# Reading a minibinder's interface with a BON domain

The target is a BON domain-containing protein from Paraburkholderia, and the sequence used here may cover just one domain of it. The site spans a helix, a neighbouring strand and several loop segments.

Target sequence: MLASDVRRALVRTPGLNSMNIQVRVRGGIVTLTGSVPQHSQIARAGNAARSVRGVRAVTNRLTLRTGPGGAR

The binder is a helical miniprotein of 85 residues.

Starting sequence: SAAERGKREILDIMLEMLGRRLGPQYAERGREFLAKNGMTKEAGLAYLRLVRNDKALSPEQRENVSHWIDGLRYQIDMVEAEAAQ

In silico complex, binder last:
């Protein structure tokens, strides 16, 4: 299933903390919601999702997690 | 069913993430825990709480596990809600 393929790609991406990333897929369009602890991870997640076979487009709605555990 | 397959996939992905972020022993222990207790939301959350209580974790790692507990709950709840139509 495409959503699972995207989730696995995110988990396997170096430098990406993906457990708080929600993945939805409709018609080959992947939507990422949730948060990441570092700003650079927003683009990294989008790029990883885009590289999965069968993904036509990515809507990246990730935000930066702030507060004591926001880094790393 | 689709809900059960979705939950199993999310739990397998959780275990892979724990192995990559905390060390392979956490994925191995988690696999054993879920084999004994079932591939359920409750067992997955229980395992993450056990991981969070592991004194070998740094404060940063422990805080990350707290966020992962919330993330796992949300992802499984989404799969179950979609299956209920």
């Amino acid at each position: 299933m495409l959503a699972s393929d995207v989730r696995r790609a995110l988990v396997r991406t170096p430098g990406l903390n993906s457990m708080n990333i929600q993945v939805r897929v409709r018609g080959g369009i992947v939507t990422l919601t949730g948060s990441v602890p570092q700003h650079s991870q927003i683009a990294r997640a989008g790029n990883a999702a885009r590289s999965v076979r069968g993904v036509r487009a990515v809507t990246n709605r990730l935000t930066l997690r702030t507060g004591p555990g926001g880094a790393r | 069913s689709a809900a059960e397959r979705g939950k199993r996939e999310i739990l397998d992905i959780m275990l892979e993430m724990l192995g990559r972020r905390l060390g392979p022993q956490y994925a191995e222990r988690g696999r054993e825990f879920l084999a004994k207790n079932g591939m359920t939301k409750e067992a997955g959350l229980a395992y993450l709480r056990l991981v969070r209580n592991d004194k070998a974790l740094s404060p940063e790692q422990r805080e990350n596990v707290s966020h992962w507990i919330d993330g796992l709950r949300y992802q499984i709840d989404m799969v179950e809600a979609e299956a209920a139509q």

Every structure and every effect on binding described here comes from computational prediction, and none has been measured. Each mutant is made from the incumbent, the best design so far, and is compared with it.

## Helices 1 and 4 of the binder

Problem: The starting design has no reliable placement on the target, so its residues have no assigned contacts. Would E63W, in binder helix 4, be preferred over it for engaging the target?

Solution: No, neither is predicted to bind better. Trp63 lies against target Arg65, Gly67 and Pro68, but covering this loop with a large ring apparently adds little.

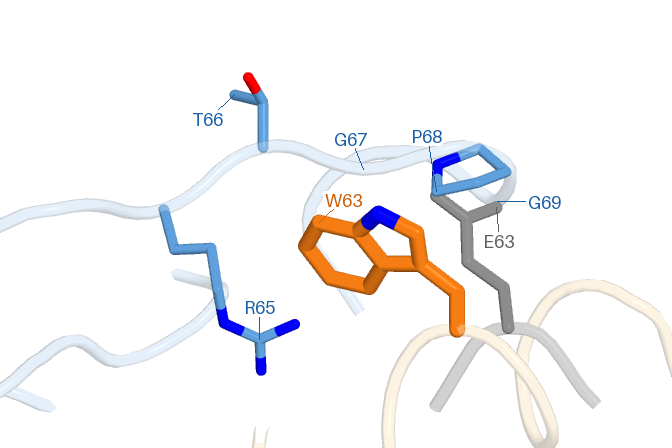
E63W, with the old side chain in gray, the new one in orange, and target residues including Arg65, Gly67 and Pro68 in blue. Each close-up shows one of several predicted models, with close polar atoms joined by dashes; the description keeps to bonds found in a majority of the models.

Problem: Binder Gln75, also in helix 4, has no established partners. What happens to affinity when Q75M is introduced?

Solution: Predicted affinity holds steady. Met75 only grazes target Arg7, Met19, Ile21 and Gln22, probably burying too little surface to matter.

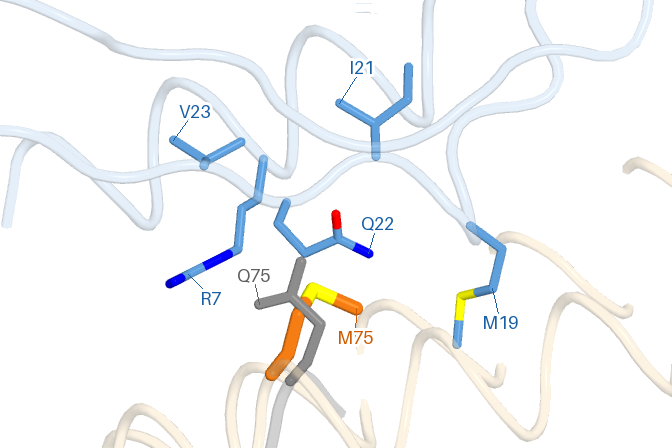
Q75M with target Arg7, Met19, Ile21 and Gln22.

Problem: R20D reverses a charge in binder helix 1, where Arg20 has no defined contacts. Would it be worth keeping?

Solution: No, predicted binding declines. The mutant cannot be placed reliably either, so contacts do not explain the loss.

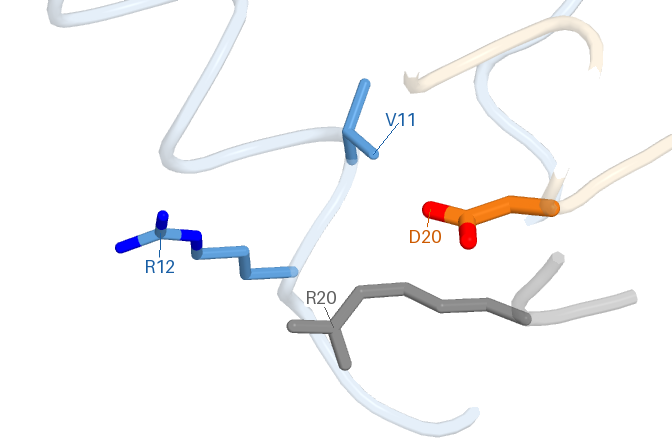
R20D with target Val11 and Arg12.

Problem: Q75K puts a positive charge in place of binder Gln75, whose partners remain unknown. Would this mutant be preferred over the incumbent?

Solution: No, the incumbent is predicted to bind better. No dependable pose emerges. Since neutral methionine is tolerated here, the added charge may be unwelcome near an arginine-rich target.

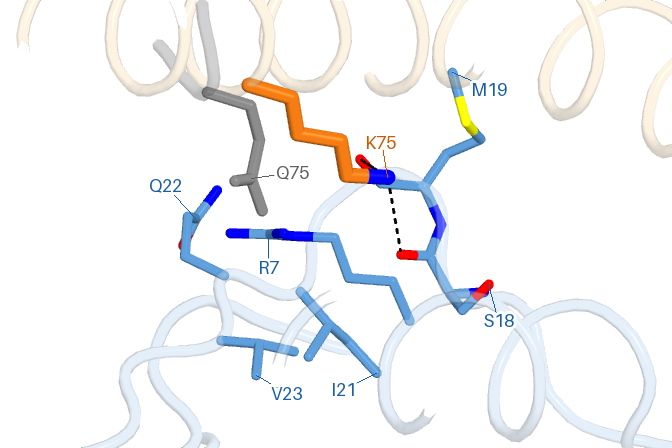
Q75K with target Arg7, Ile21, Gln22 and Val23.

Problem: Binder Met17 sits in helix 1, likewise without assigned contacts. How does affinity respond to M17R?

Solution: Computed affinity falls, and the pose stays uncertain. Trading a hydrophobic side chain for a positive one could cost packing or add repulsion.

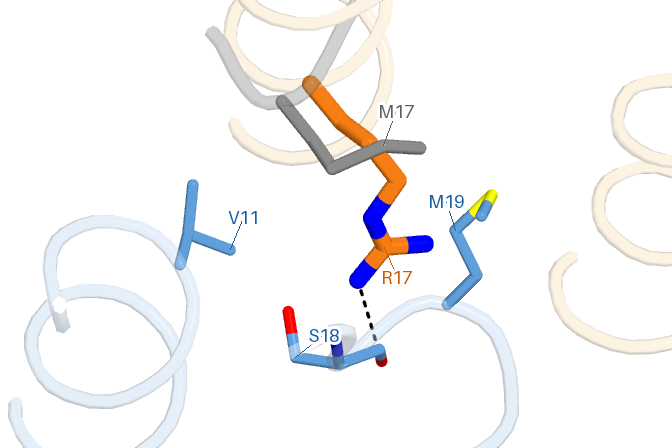
M17R with target Val11, Ser18 and Met19.

Problem: E60Y places an aromatic ring in binder helix 4, where Glu60 has no known partner. Is it worth adopting?

Solution: Not especially; predicted binding barely changes. Tyr60 makes no lasting contact with the target, which probably explains the indifference.

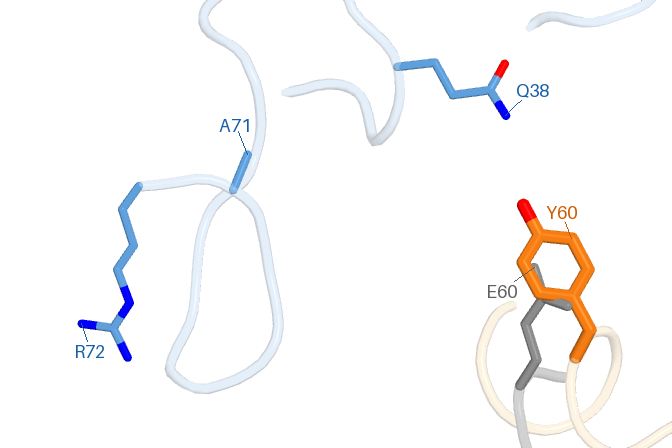
E60Y with target Gln38, Ala71 and Arg72.

Problem: Binder Gly71, in helix 4, has neither a side chain nor assigned contacts. Would G71N be preferred over the incumbent?

Solution: Yes, it is predicted to bind far better, and it becomes the incumbent. The binder now has a defined pose. Asn71 hydrogen-bonds to the backbone of target Met19 and Ile21, rests against Asn20 and Gln22, and also hydrogen-bonds to Gln22. An amide can both donate and accept hydrogen bonds, which likely lets it fasten the helix where the target's loop becomes a strand.

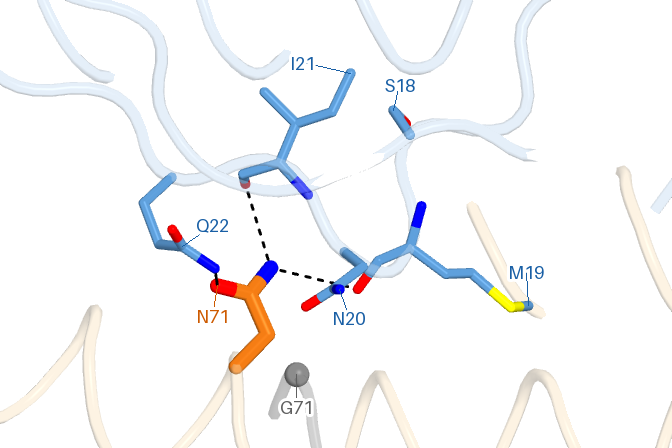
G71N with target Met19, Asn20, Ile21 and Gln22.

## The end of the target helix and the loops

Problem: In the new incumbent, binder Arg20 lies against target Val11 and Arg12, close to the latter's like charge. What does R20F do to affinity?

Solution: Predicted affinity falls sharply. Phe20 touches Val11 but not Arg12. Binder Asn71 loses target Asn20, while binder Gln75 gains target Arg7. Removing a like charge looks attractive, yet both phenylalanine and aspartate fare worse here. Arginine's long, flexible side chain may supply a fit that outweighs the repulsion.

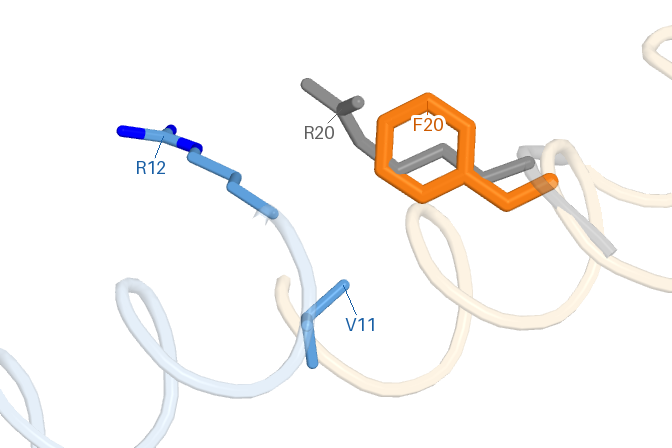
R20F with target Val11 and Arg12.

Problem: Next along helix 1, binder Arg21 contacts target Asn17 and Met19. Would R21N be worth keeping?

Solution: No, modelled binding declines. Asn21 retains only Met19. Binder Asn71 loses its bond to the Met19 backbone and its contact with target Asn20, and binder His67 leaves target Arg65. There are gains too: binder Glu60 forms a salt bridge with Arg65, binder Trp68 bonds to the Met19 backbone, and binder Gln75 meets target Arg7. The disturbance around Asn71 may outweigh them.

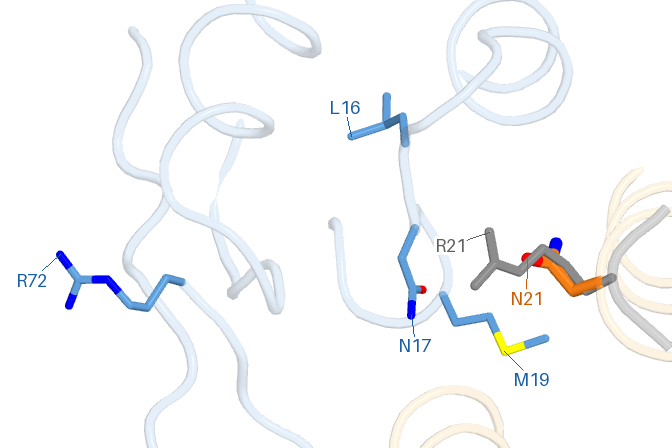
R21N with target Leu16, Asn17 and Met19.

Problem: Binder Glu60 has no persistent target contact in this incumbent. Would E60W be the preferred design?

Solution: No, the two are predicted to bind about equally. Trp60 reaches target Pro68, and binder Tyr74 gains a hydrogen bond to target Arg24. These additions may be too peripheral to count for much.

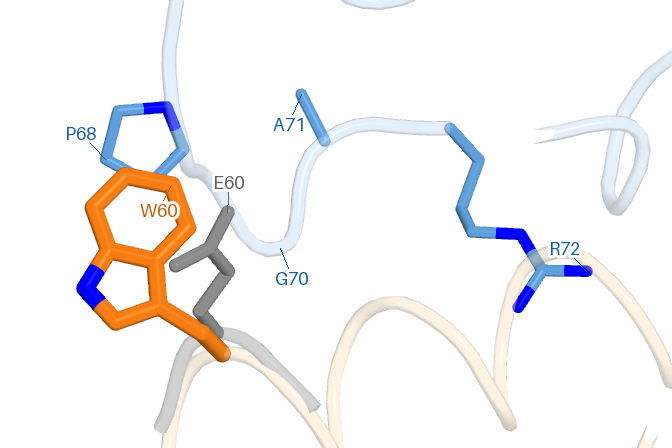
E60W with target Pro68, Ala71 and Arg72.

Problem: Binder Asn71 bonds to target Gln22 and the backbone of Met19 and Ile21, and touches Asn20. What happens to affinity with N71H?

Solution: Predicted affinity drops steeply, and the defined pose is lost. Histidine can also form hydrogen bonds, but its bulkier ring probably cannot reproduce the amide's geometry, while glycine offers no side chain at all.

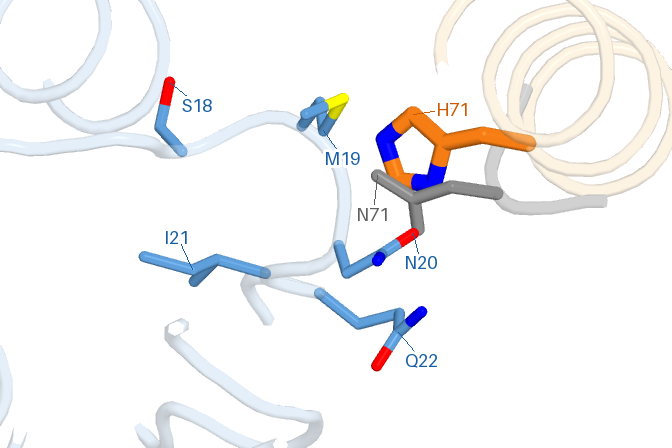
N71H with target Met19, Asn20, Ile21 and Gln22.

## The target's chain ends and Met19

Problem: Binder Gly6, early in helix 1, just brushes target Met1. Would G6E be worth adopting?

Solution: Yes, predicted binding improves greatly, and G6E/G71N becomes the incumbent. Glu6 rests against Met1 and forms a salt bridge with target Arg7. Binder Arg21 also gains a hydrogen bond to the backbone of target Arg72. The charge pair plausibly gives helix 1 an anchor of its own.

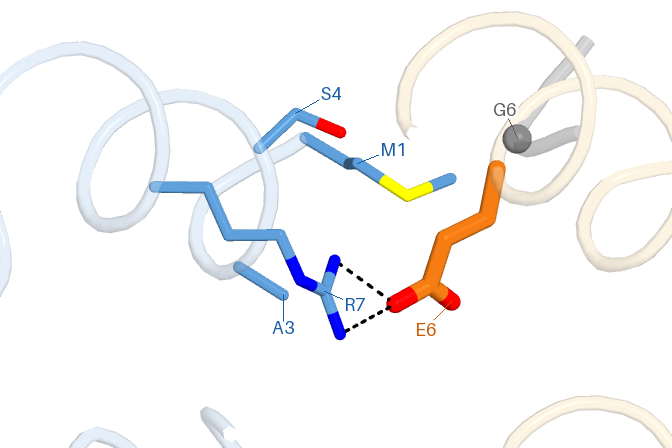
G6E with target Met1, Ser4 and Arg7.

Problem: Binder Glu60 now touches target Arg72 and hydrogen-bonds to its backbone. Would E60Q be favored over the incumbent?

Solution: No, neither has a predicted advantage. Gln60 keeps the contact without the hydrogen bond. Binder Arg21 and Asn71 lose packing against target Asn17 and Gln22, respectively. As with tyrosine and tryptophan, the result suggests that little depends on position 60.

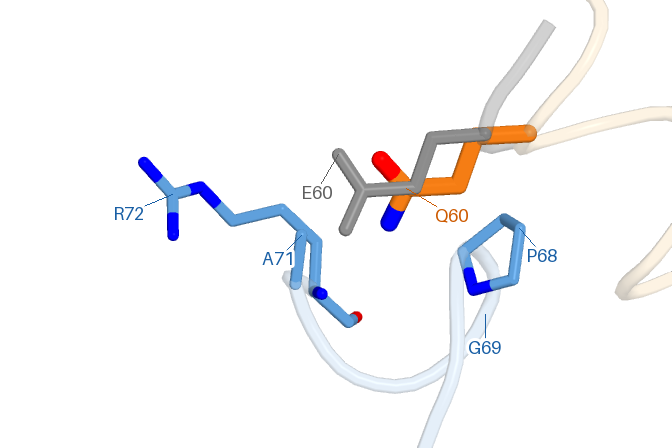
E60Q with target Pro68, Ala71 and Arg72.

Problem: Binder Trp68, in helix 4, leans on target Met19. How does affinity respond to W68A?

Solution: Predicted affinity rises, making G6E/W68A/G71N the incumbent. Ala68 scarcely reaches Met19, but binder Gln75 gains a hydrogen bond to the backbone of target Val23. Binder Arg21 and Glu60 lose their bonds to the target Arg72 backbone, and binder Asn71 loses packing against target Gln22. Removing the bulky ring may let helix 4 settle better along the strand, and alanine also suits a helix.

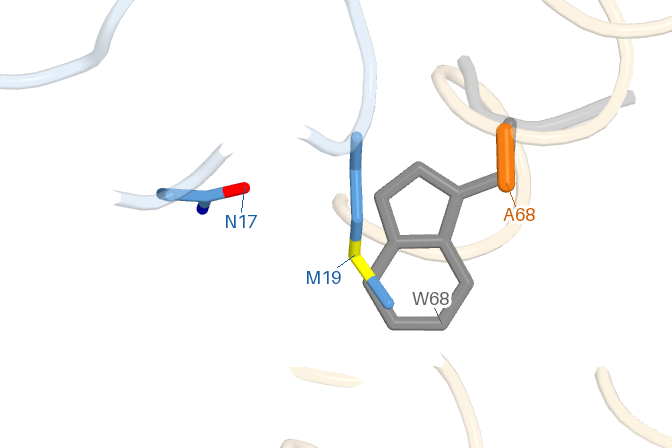
W68A with target Asn17 and Met19.

## Around the target's tail, helix and central loop

Problem: Binder Leu45, in helix 3, has no regular contact with the target. Is L45Y worth keeping?

Solution: Not especially; computed binding hardly moves. Tyr45 finds no stable partner either. Binder Arg21 regains its bond to the target Arg72 backbone and binder Glu60 meets target Ala71, suggesting again that contacts with the tail carry little weight.

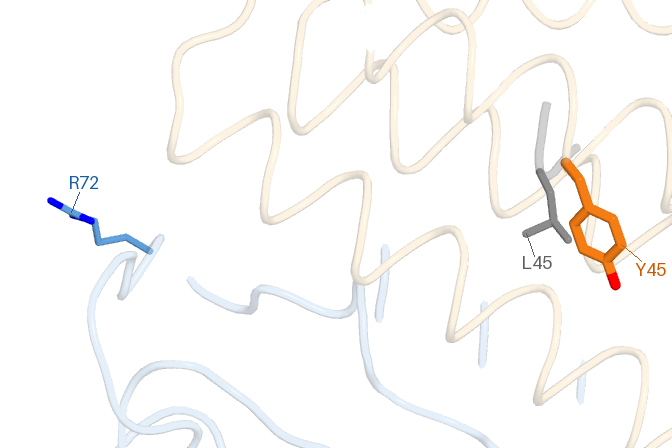
L45Y with target Arg72.

Problem: Binder Glu9, in helix 1, touches target Ser4 and hydrogen-bonds to it. Would E9S be preferred?

Solution: No, predicted binding is about the same. Ser9 gives up the packing but keeps the hydrogen bond, so a small polar group seems sufficient.

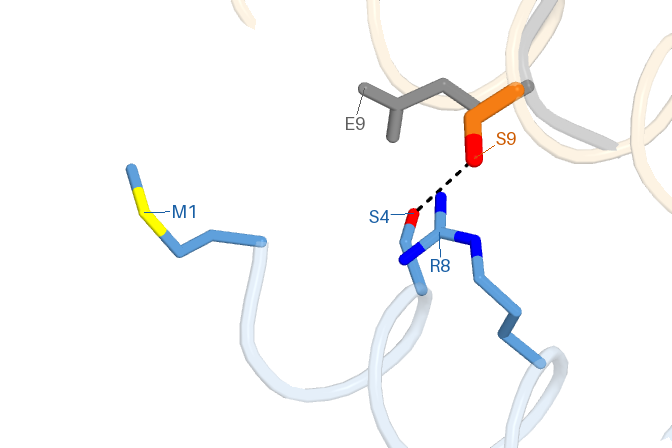
E9S with target Met1, Ser4 and Arg8.

Problem: Binder Arg73, in helix 4, has no consistent target partner. What happens to affinity with R73Y?

Solution: Modelled affinity holds steady. Tyr73 meets target Arg72, binder Met78 meets target Gln22, and binder Gln85 hydrogen-bonds to target Arg26. However, binder Asn71 loses its bonds to the target backbone, so gains and losses may cancel.

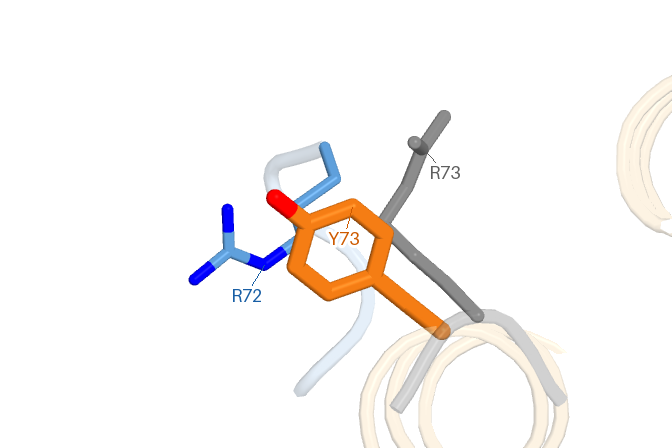
R73Y with target Arg72.

Problem: Binder Arg21 lies against target Asn17 and Met19 in this incumbent. Would R21A be worth adopting?

Solution: Not especially; predicted binding barely changes, although Ala21 only skims Met19. Arginine's contacts therefore look dispensable. The decline with R21N may instead reflect asparagine's poorer fit in a helix, or the different incumbent in which that substitution is made.

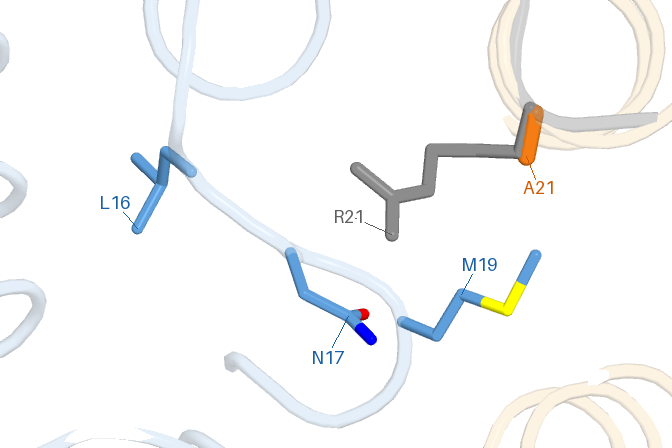
R21A with target Leu16, Asn17 and Met19.

Problem: Binder Arg52, in helix 3, makes no sustained target contact. Would R52Y be preferred over the incumbent?

Solution: No, neither is expected to bind better. Tyr52 also lacks a lasting partner, probably because the position lies outside the interface.

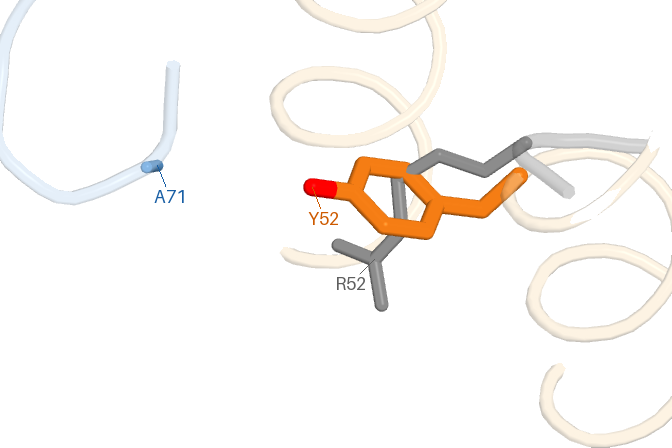
R52Y with target Ala71.

## The whole interface

The best design overall is G6E/W68A/G71N. Its interface is modelled with confidence, and it is predicted to bind far better than the start.

Final sequence: SAAEREKREILDIMLEMLGRRLGPQYAERGREFLAKNGMTKEAGLAYLRLVRNDKALSPEQRENVSHAIDNLRYQIDMVEAEAAQ

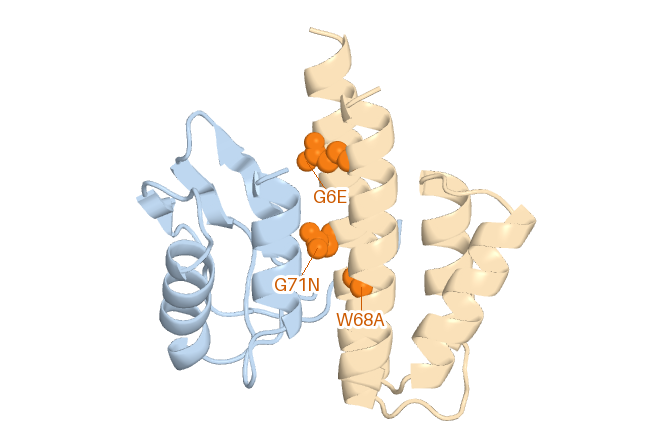
The final complex, with the target in pale blue, the binder in pale orange and the side chains that differ from the start as orange spheres.

The predictions favor a binder anchored through both helix 1 and helix 4. The clearest preferences are for asparagine at binder position 71, bonding to the backbone of target Met19 and Ile21, and for glutamate at position 6, pairing with target Arg7. At position 68, beside target Met19, small alanine is favored over tryptophan.

In the final model, hydrophobic binder residues Ile13 and Met17 cover target Val11, while binder Asn64 and His67 hydrogen-bond to target Arg65. Binder Glu16 pairs with target Arg12, and binder Glu82 with target Arg24 and Arg26. Of these supporting positions, only 17 is tested by a substitution.

The predictions also favor keeping arginine at binder position 20 over aspartate or phenylalanine. They argue against positive charge at 17 or 75, asparagine at 21, and glycine or histidine at 71. Aromatic rings at 45, 52, 60, 63 or 73 bring no predicted gain, even when they reach the target's tail.